# Side-chain swaps in a nanobody against an Aeropyrum ArsR family regulator

The target was an ArsR family transcriptional regulator from Aeropyrum, possibly just one domain of it.

Target sequence: MGSTPDSIAGKEEGIVEEEGVMYVRGYRHIAKVAHALANETRTRIIELLADGPKTLDELSEVLGQSKANISSQIRKLEEIGIVVPRYQPGDRGIRKTVELRARRIVLMLE

Starting nanobody, numbered sequentially along the chain: QVQLVESGGGLVQAGGSLRLSCAASGSIFRFDVMGWYRQAPGKQRELVAAIFGDGEIYYADSVKGRFTLSRDNAKNTVYLQMNSLKPEDTAVYYCNVTSVDDYWGQGTQVTVSS

Co-folded model of the target and the binder:
């Protein structure tokens, strides 16, 4: 398990977030991140989250897409670590919000 | 996705105890929430207890001190120890994994007779 900032700085393969910057090294990881970003709905979600955390309902309403589709897109972004879902007890169960973990992505091609 | 296997429900007299278990398999993210809801006839489903990714545990006020939620991280299994059961605890209990989507078990009936 080599996802520490030192492992990325030391040229080990992986995806590491540090202070809002996501560093990506290794061809498999770079391809994974690129595939997650290669979708207009997902990049629009990232843009909306730059303004602050949003609920799935808010994202669905602004983007004019079903909650199921939004949920699917968020999961793909979560897999690369660029967004983080947050869960808190709420009035009728668990309240879900999503926030942006990184605002910059650095692909390390060497 | 996530598959949930529940066990432990049944019929018990007031004051008695039951232990529910729920094993989760499939894609569970570090921050996913595992727990239990219940639904009595004619009522809305309510959150009973949940354990969050950081280990913090929530209990509904109606069950605090009587129910204990625990998790076996190696097995992705949660347990609900229900002590001092009351007739008002009668409900179908549902295991839940809360992620971006919700995943539910089929439910297990708990009936507490007076």
């Amino acid at each position: 398990m080599g996802s520490t900032p030192d492992s990325i700085a030391g040229k080990e393969e992986g995806i590491v977030e540090e202070e809002g910057v996501m560093y990506v090294r290794g061809y498999r990881h770079i391809a994974k991140v690129a595939h997650a970003l290669a979708n207009e709905t997902r990049t629009r979600i990232i843009e909306l989250l730059a303004d602050g955390p949003k609920t799935l309902d808010e994202l669905s309403e602004v983007l004019g897409q079903s909650k199921a589709n939004i949920s699917s897109q968020i999961r793909k972004l979560e897999e690369i670590g660029i967004v983080v879902p947050r869960y808190q007890p709420g009035d009728r169960g668990i309240r879900k919000t999503v926030e942006l973990r990184a605002r910059r992505i650095v692909l390390m091609l060497e | 996705q996530v598959q949930l296997v529940e066990s432990g429900g049944g019929l018990v007299q007031a004051g008695g105890s039951l232990r529910l278990s729920c094993a989760a398999s499939g894609s569970i993210f570090r921050f996913d929430v595992m727990g239990w809801y219940r639904q009595a006839p004619g009522k809305q489903r309510e959150l009973v207890a949940a354990i969050f990714g950081d280990g913090e545990i929530y209990y509904a006020d109606s069950v605090k001190g009587r129910f204990t939620l625990s998790r076996d991280n190696a097995k992705n299994t949660v347990y609900l120890q229900m002590n001092s059961l009351k007739p008002e605890d009668t409900a179908v209990y549902y295991c839940n994994v809360t992620s971006v989507d919700d995943y539910w078990g089929q439910g297990t009936q708990v009936t507490v007779s007076s």

All structures and binding effects here were computed, and none were measured.

## V100L and D101Y

After V100L and D101Y in CDR3, the interface was plausibly as stable as in the template (the best design so far, here the starting nanobody). Like valine, Leu100 nestled against the target's Leu56, Ser71, Ile74 and Pro85 and made backbone hydrogen bonds to Tyr87 and Lys96, but it also reached Arg75. Tyr101 gave up aspartate's hydrogen bond to target Ser71 and salt bridge to Arg75. The binder's Asp32 paired with that arginine instead, perhaps compensating. Neither swap was kept.

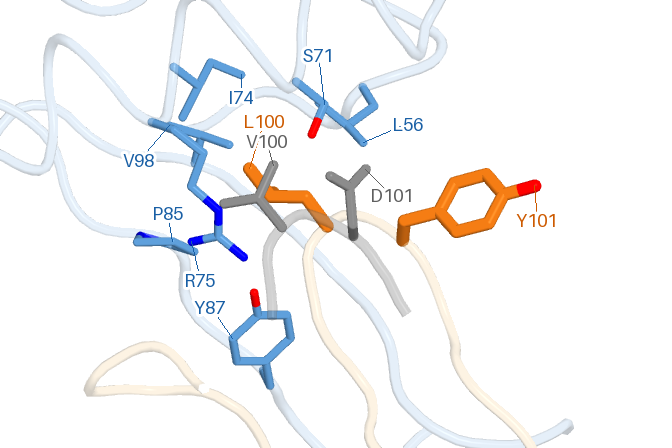
V100L and D101Y near target Leu56, Ser71, Ile74, Arg75 and Pro85, with old side chains gray, new ones orange and target residues blue. Only one of the repeated predictions is pictured each time, with dashes for its possible hydrogen bonds; the description keeps to bonds found in a majority of the models.

## D101F

Adding D101F alone was predicted to make no real difference to binding. The ring lay against the target's helical residues Ser71, Ser72 and Arg75, so packing apparently made up for aspartate's lost polar bonds. The template stayed.

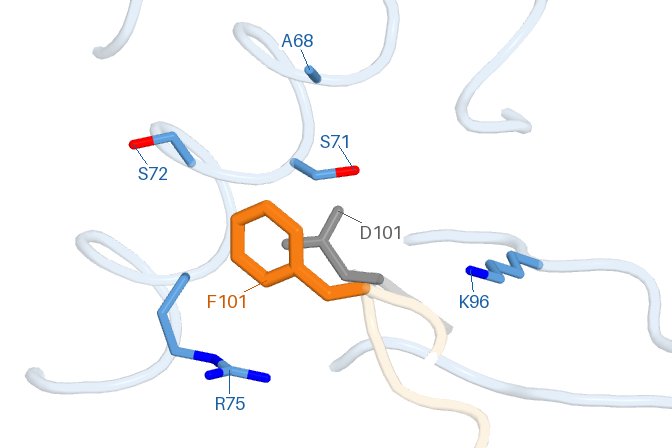
D101F beside target Ser71, Ser72 and Arg75.

## V100K

There was reason to expect much weaker binding with V100K. No reliable pose emerged. Valine had occupied a largely hydrophobic patch on the target, probably a costly place for a charge, especially with positive Arg75 nearby.

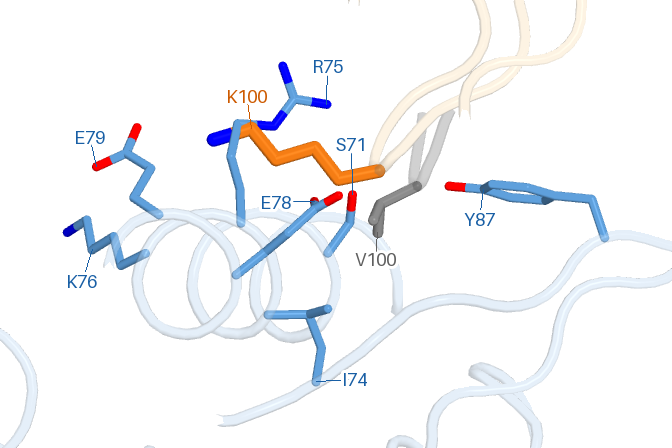
V100K laid onto the template's pose, near target Ser71, Ile74 and Arg75.

## D101W

Against the template, D101W lost heavily on predicted affinity. The model could not settle on a placement. Since phenylalanine had been tolerated, the larger indole may have been too bulky to lie along the target helix.

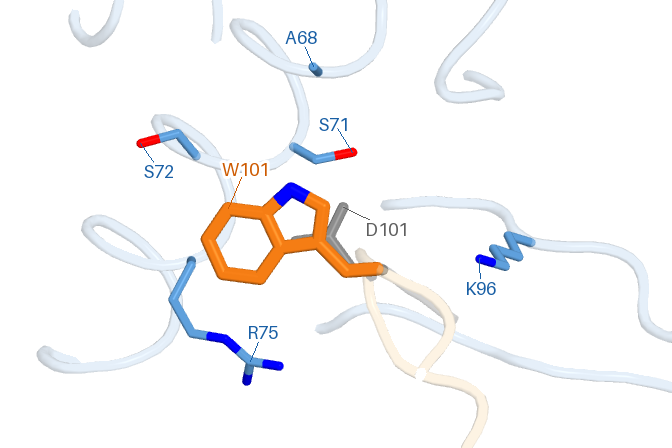
D101W with target Ala68, Ser71, Ser72 and Arg75.

## F31R

The CDR1 swap F31R was judged to bind better in the model. Phenylalanine had only grazed target Tyr87, whereas arginine formed a salt bridge with Glu78 and lay along Val84, Pro85 and Tyr87. A side chain capable of polar bonds seemed to suit this spot. Although the binder's Val100 lost touch with Leu56, this design became the template.

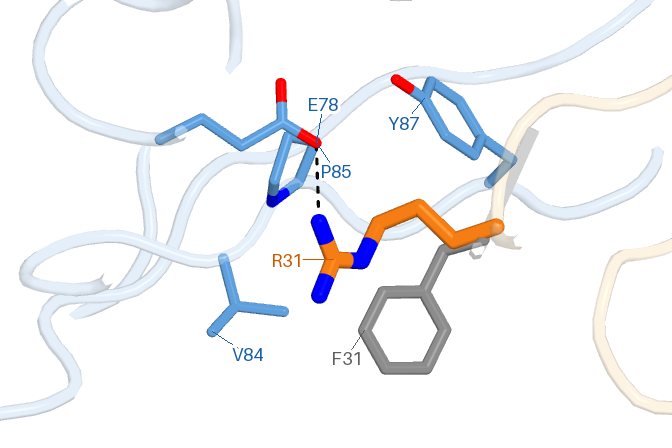
F31R among target Glu78, Val84, Pro85 and Tyr87.

## S99V

After S99V in CDR3, the interface was plausibly far less stable. Serine had hydrogen-bonded to target Arg75 and, through its backbone, to Lys96. The variant had no dependable pose. Valine lacks the hydroxyl and adds a branch, either of which could have unsettled the loop.

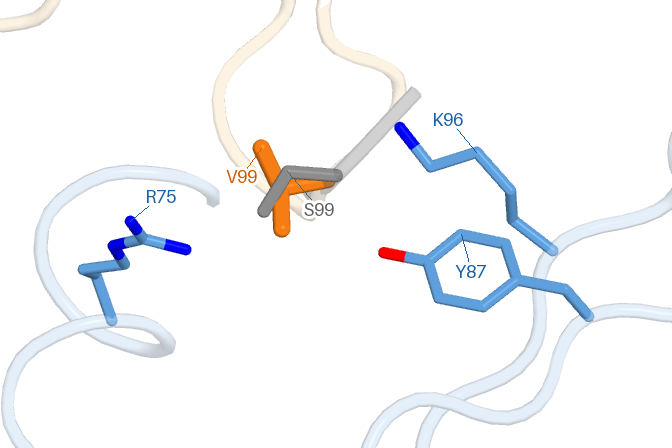
S99V near target Arg75, Tyr87 and Lys96.

## T98V and Y103W

Adding T98V and Y103W to CDR3 was expected to weaken binding. Val98 touched the same target residues as threonine: Tyr87, Ile94 and Lys96. Tyr103 had only brushed Arg75, and tryptophan found no lasting contact. The binder's Arg31 also slipped off Val84. These small differences did not clearly explain the loss or identify the swap responsible.

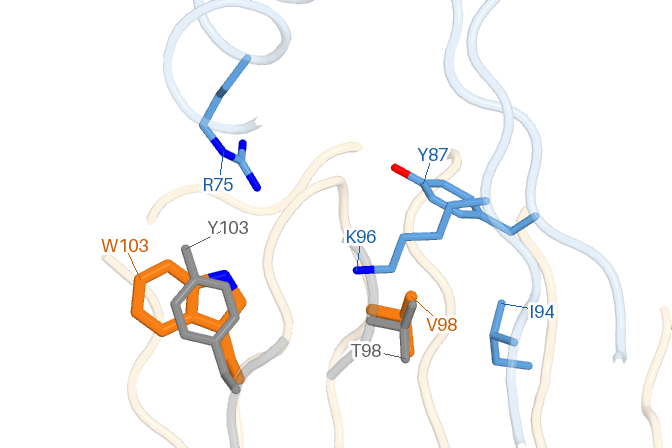
T98V and Y103W with target Arg75, Tyr87, Ile94 and Lys96.

## F52Y and D101L

With F52Y in CDR2 and D101L in CDR3, there was reason to expect much weaker binding. Tyr52 kept phenylalanine's contacts with target Tyr87, Gln88 and Pro89 but lost Ile94. Leu101 merely rested against Ser71, to which aspartate had hydrogen-bonded. Either swap might have contributed, though the contacts hardly accounted for so large a drop.

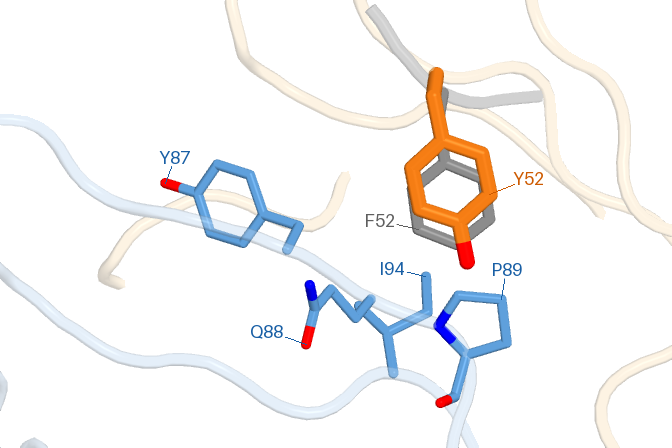
F52Y beside target Tyr87, Gln88, Pro89 and Ile94.

## V33G and D102E

The design with V33G in CDR1 and D102E in CDR3 fell far behind the template on predicted affinity. Its pose was uncertain. Glycine removed the side chain that had leaned on target Tyr87, while glutamate kept the charge but lengthened the salt-bridge partner of Lys96. Lost packing or altered geometry could each have been responsible.

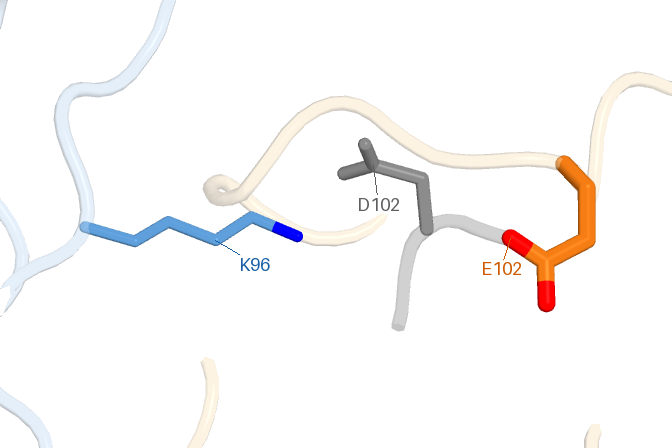
D102E laid onto the template's pose, with target Lys96.

## T98N

Modelled binding for T98N was judged far worse. No convincing complex formed. Threonine had fitted against the target's Tyr87, Ile94 and Lys96, and asparagine's more polar, differently branched side chain probably matched that surface poorly.

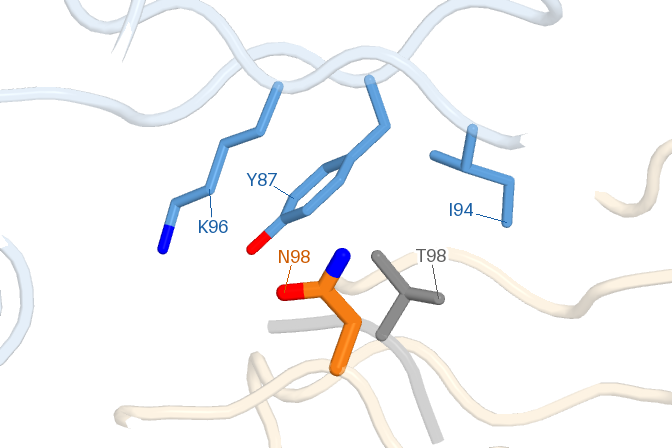
T98N against target Tyr87, Ile94 and Lys96.

## T98Y

The interface after T98Y was plausibly much less stable. Again the binder could not be placed reliably. A large ring may have overfilled threonine's space against the target strands. Together with the asparagine result, this suggested a site particular about shape.

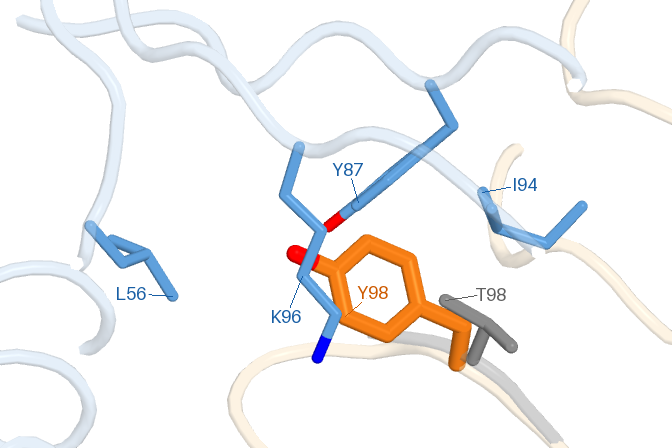
T98Y laid onto the template's pose, near target Leu56, Tyr87, Ile94 and Lys96.

## R31N

Adding R31N was predicted to leave binding about the same. Asparagine gave up the salt bridge to target Glu78 and arginine's packing, but hydrogen-bonded to the backbone of Pro85. The positive charge therefore looked dispensable, provided another polar contact replaced it. The template kept Arg31.

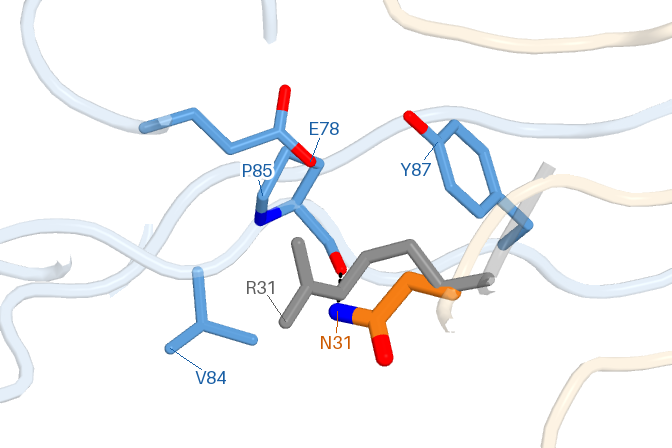
R31N with target Glu78, Val84, Pro85 and Tyr87.

## F52I and V100G

There was reason to expect that F52I with V100G would weaken binding greatly. The model gave no trustworthy arrangement. Isoleucine replaced the ring that had covered target Tyr87 through Pro89, and glycine removed the packing against Ile74 and Pro85 while probably loosening CDR3. The two effects could not be separated.

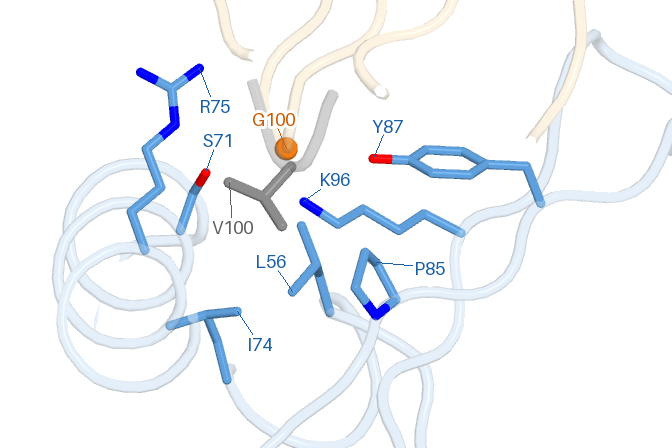
V100G near target Ser71, Ile74, Arg75 and Pro85.

## S99P and D101H

Against the template, S99P with D101H lost by a wide margin on predicted affinity. No pose was well supported. Proline removed the hydroxyl available to target Arg75 and constrained a backbone that had bonded to Lys96, while histidine replaced the aspartate bonded to Ser71. Proline was a reasonable suspect, but was never tested alone.

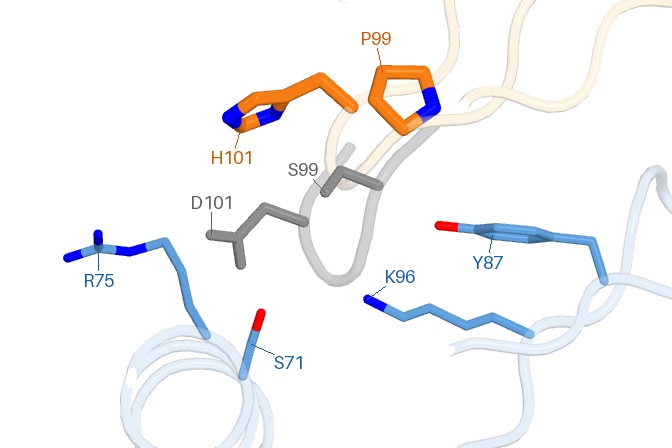
S99P and D101H with target Ser71, Arg75, Tyr87 and Lys96.

## D101F and Y103D

The design combining D101F and Y103D was judged to have better computed binding. Phe101 traded the hydrogen bond to target Ser71 for packing along Ser71, Ser72 and Arg75, plus a backbone hydrogen bond to Lys96. The binder's Val100 lost its own bond to Lys96, and Phe52 lost contact with Ile94.

Asp103 made no persistent contact, though its charge may have suited the nearby Arg75. D101F alone had only tied, and that was before F31R, so neither swap could take sole credit. Both entered the template.

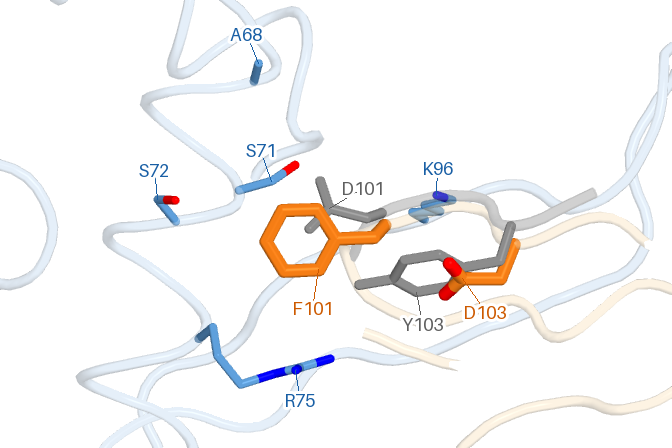
D101F and Y103D with target Ser71, Ser72, Arg75 and Lys96.

## F52M and V100W

After F52M and V100W, the interface was plausibly far less stable. Met52 held only target Pro89, losing Tyr87 and Gln88. Trp100 reached the target's Leu56 and Val98 and hydrogen-bonded to Glu78, but lost valine's backbone bonds to Ser71 and Tyr87. The binder's Phe101 also came away from Arg75 and Lys96. Tryptophan may have displaced the loop, although methionine's reduced packing could have mattered too. The template stayed.

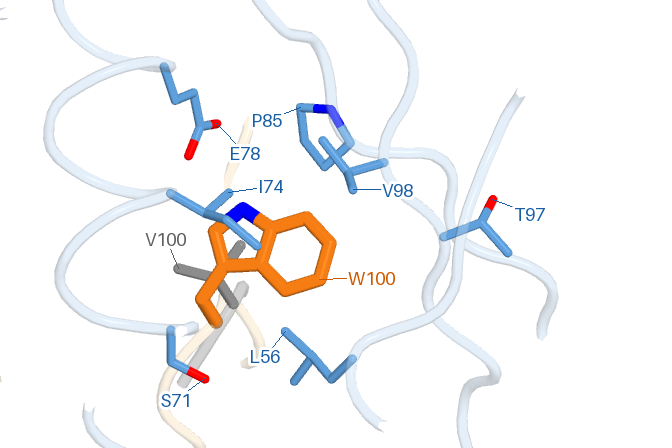
V100W among target Leu56, Ser71, Ile74, Glu78, Pro85 and Val98.

## What the predictions favored

The best design carried F31R, D101F and Y103D. It was predicted to bind far better than the starting nanobody, with moderate confidence in the modelled interface.

Final sequence: QVQLVESGGGLVQAGGSLRLSCAASGSIFRRDVMGWYRQAPGKQRELVAAIFGDGEIYYADSVKGRFTLSRDNAKNTVYLQMNSLKPEDTAVYYCNVTSVFDDWGQGTQVTVSS

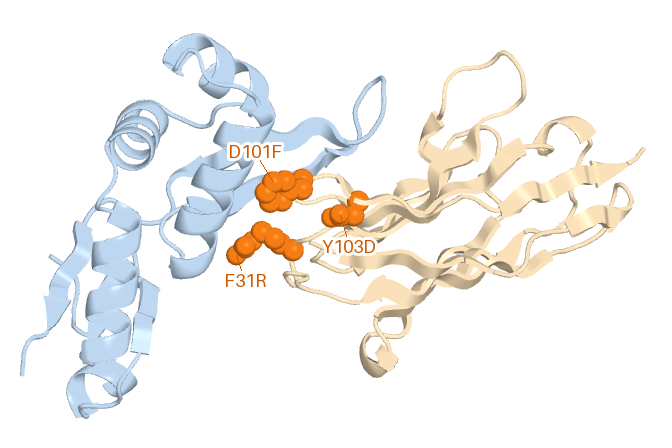
The final complex, with the target pale blue, the binder pale orange and side chains that differ from the start as orange spheres.

CDR3 carried much of the interface. The predictions favored compact Thr98 against the target strands, small, polar Ser99 beside Arg75, and a modest aliphatic residue at 100 against Ile74 and Pro85. That residue was valine, though leucine was tolerated alongside D101Y. Phe101 along the target helix was favored together with Asp103, while the binder's Asp102 paired with Lys96.

In CDR1, the predictions favored a polar residue at 31, either arginine reaching target Glu78 or asparagine bonding to the Pro85 backbone. The binder's Val33 and Phe52 supplied hydrophobic packing around Tyr87 and looked worth keeping, although they were only changed in pairs with other positions. Its Phe29, Tyr37, Leu47 and Tyr58 also touched the target but went untested.

The clearest things to avoid, each predicted to be very costly on its own, were asparagine or tyrosine at binder position 98, valine at 99, lysine at 100 and tryptophan at 101.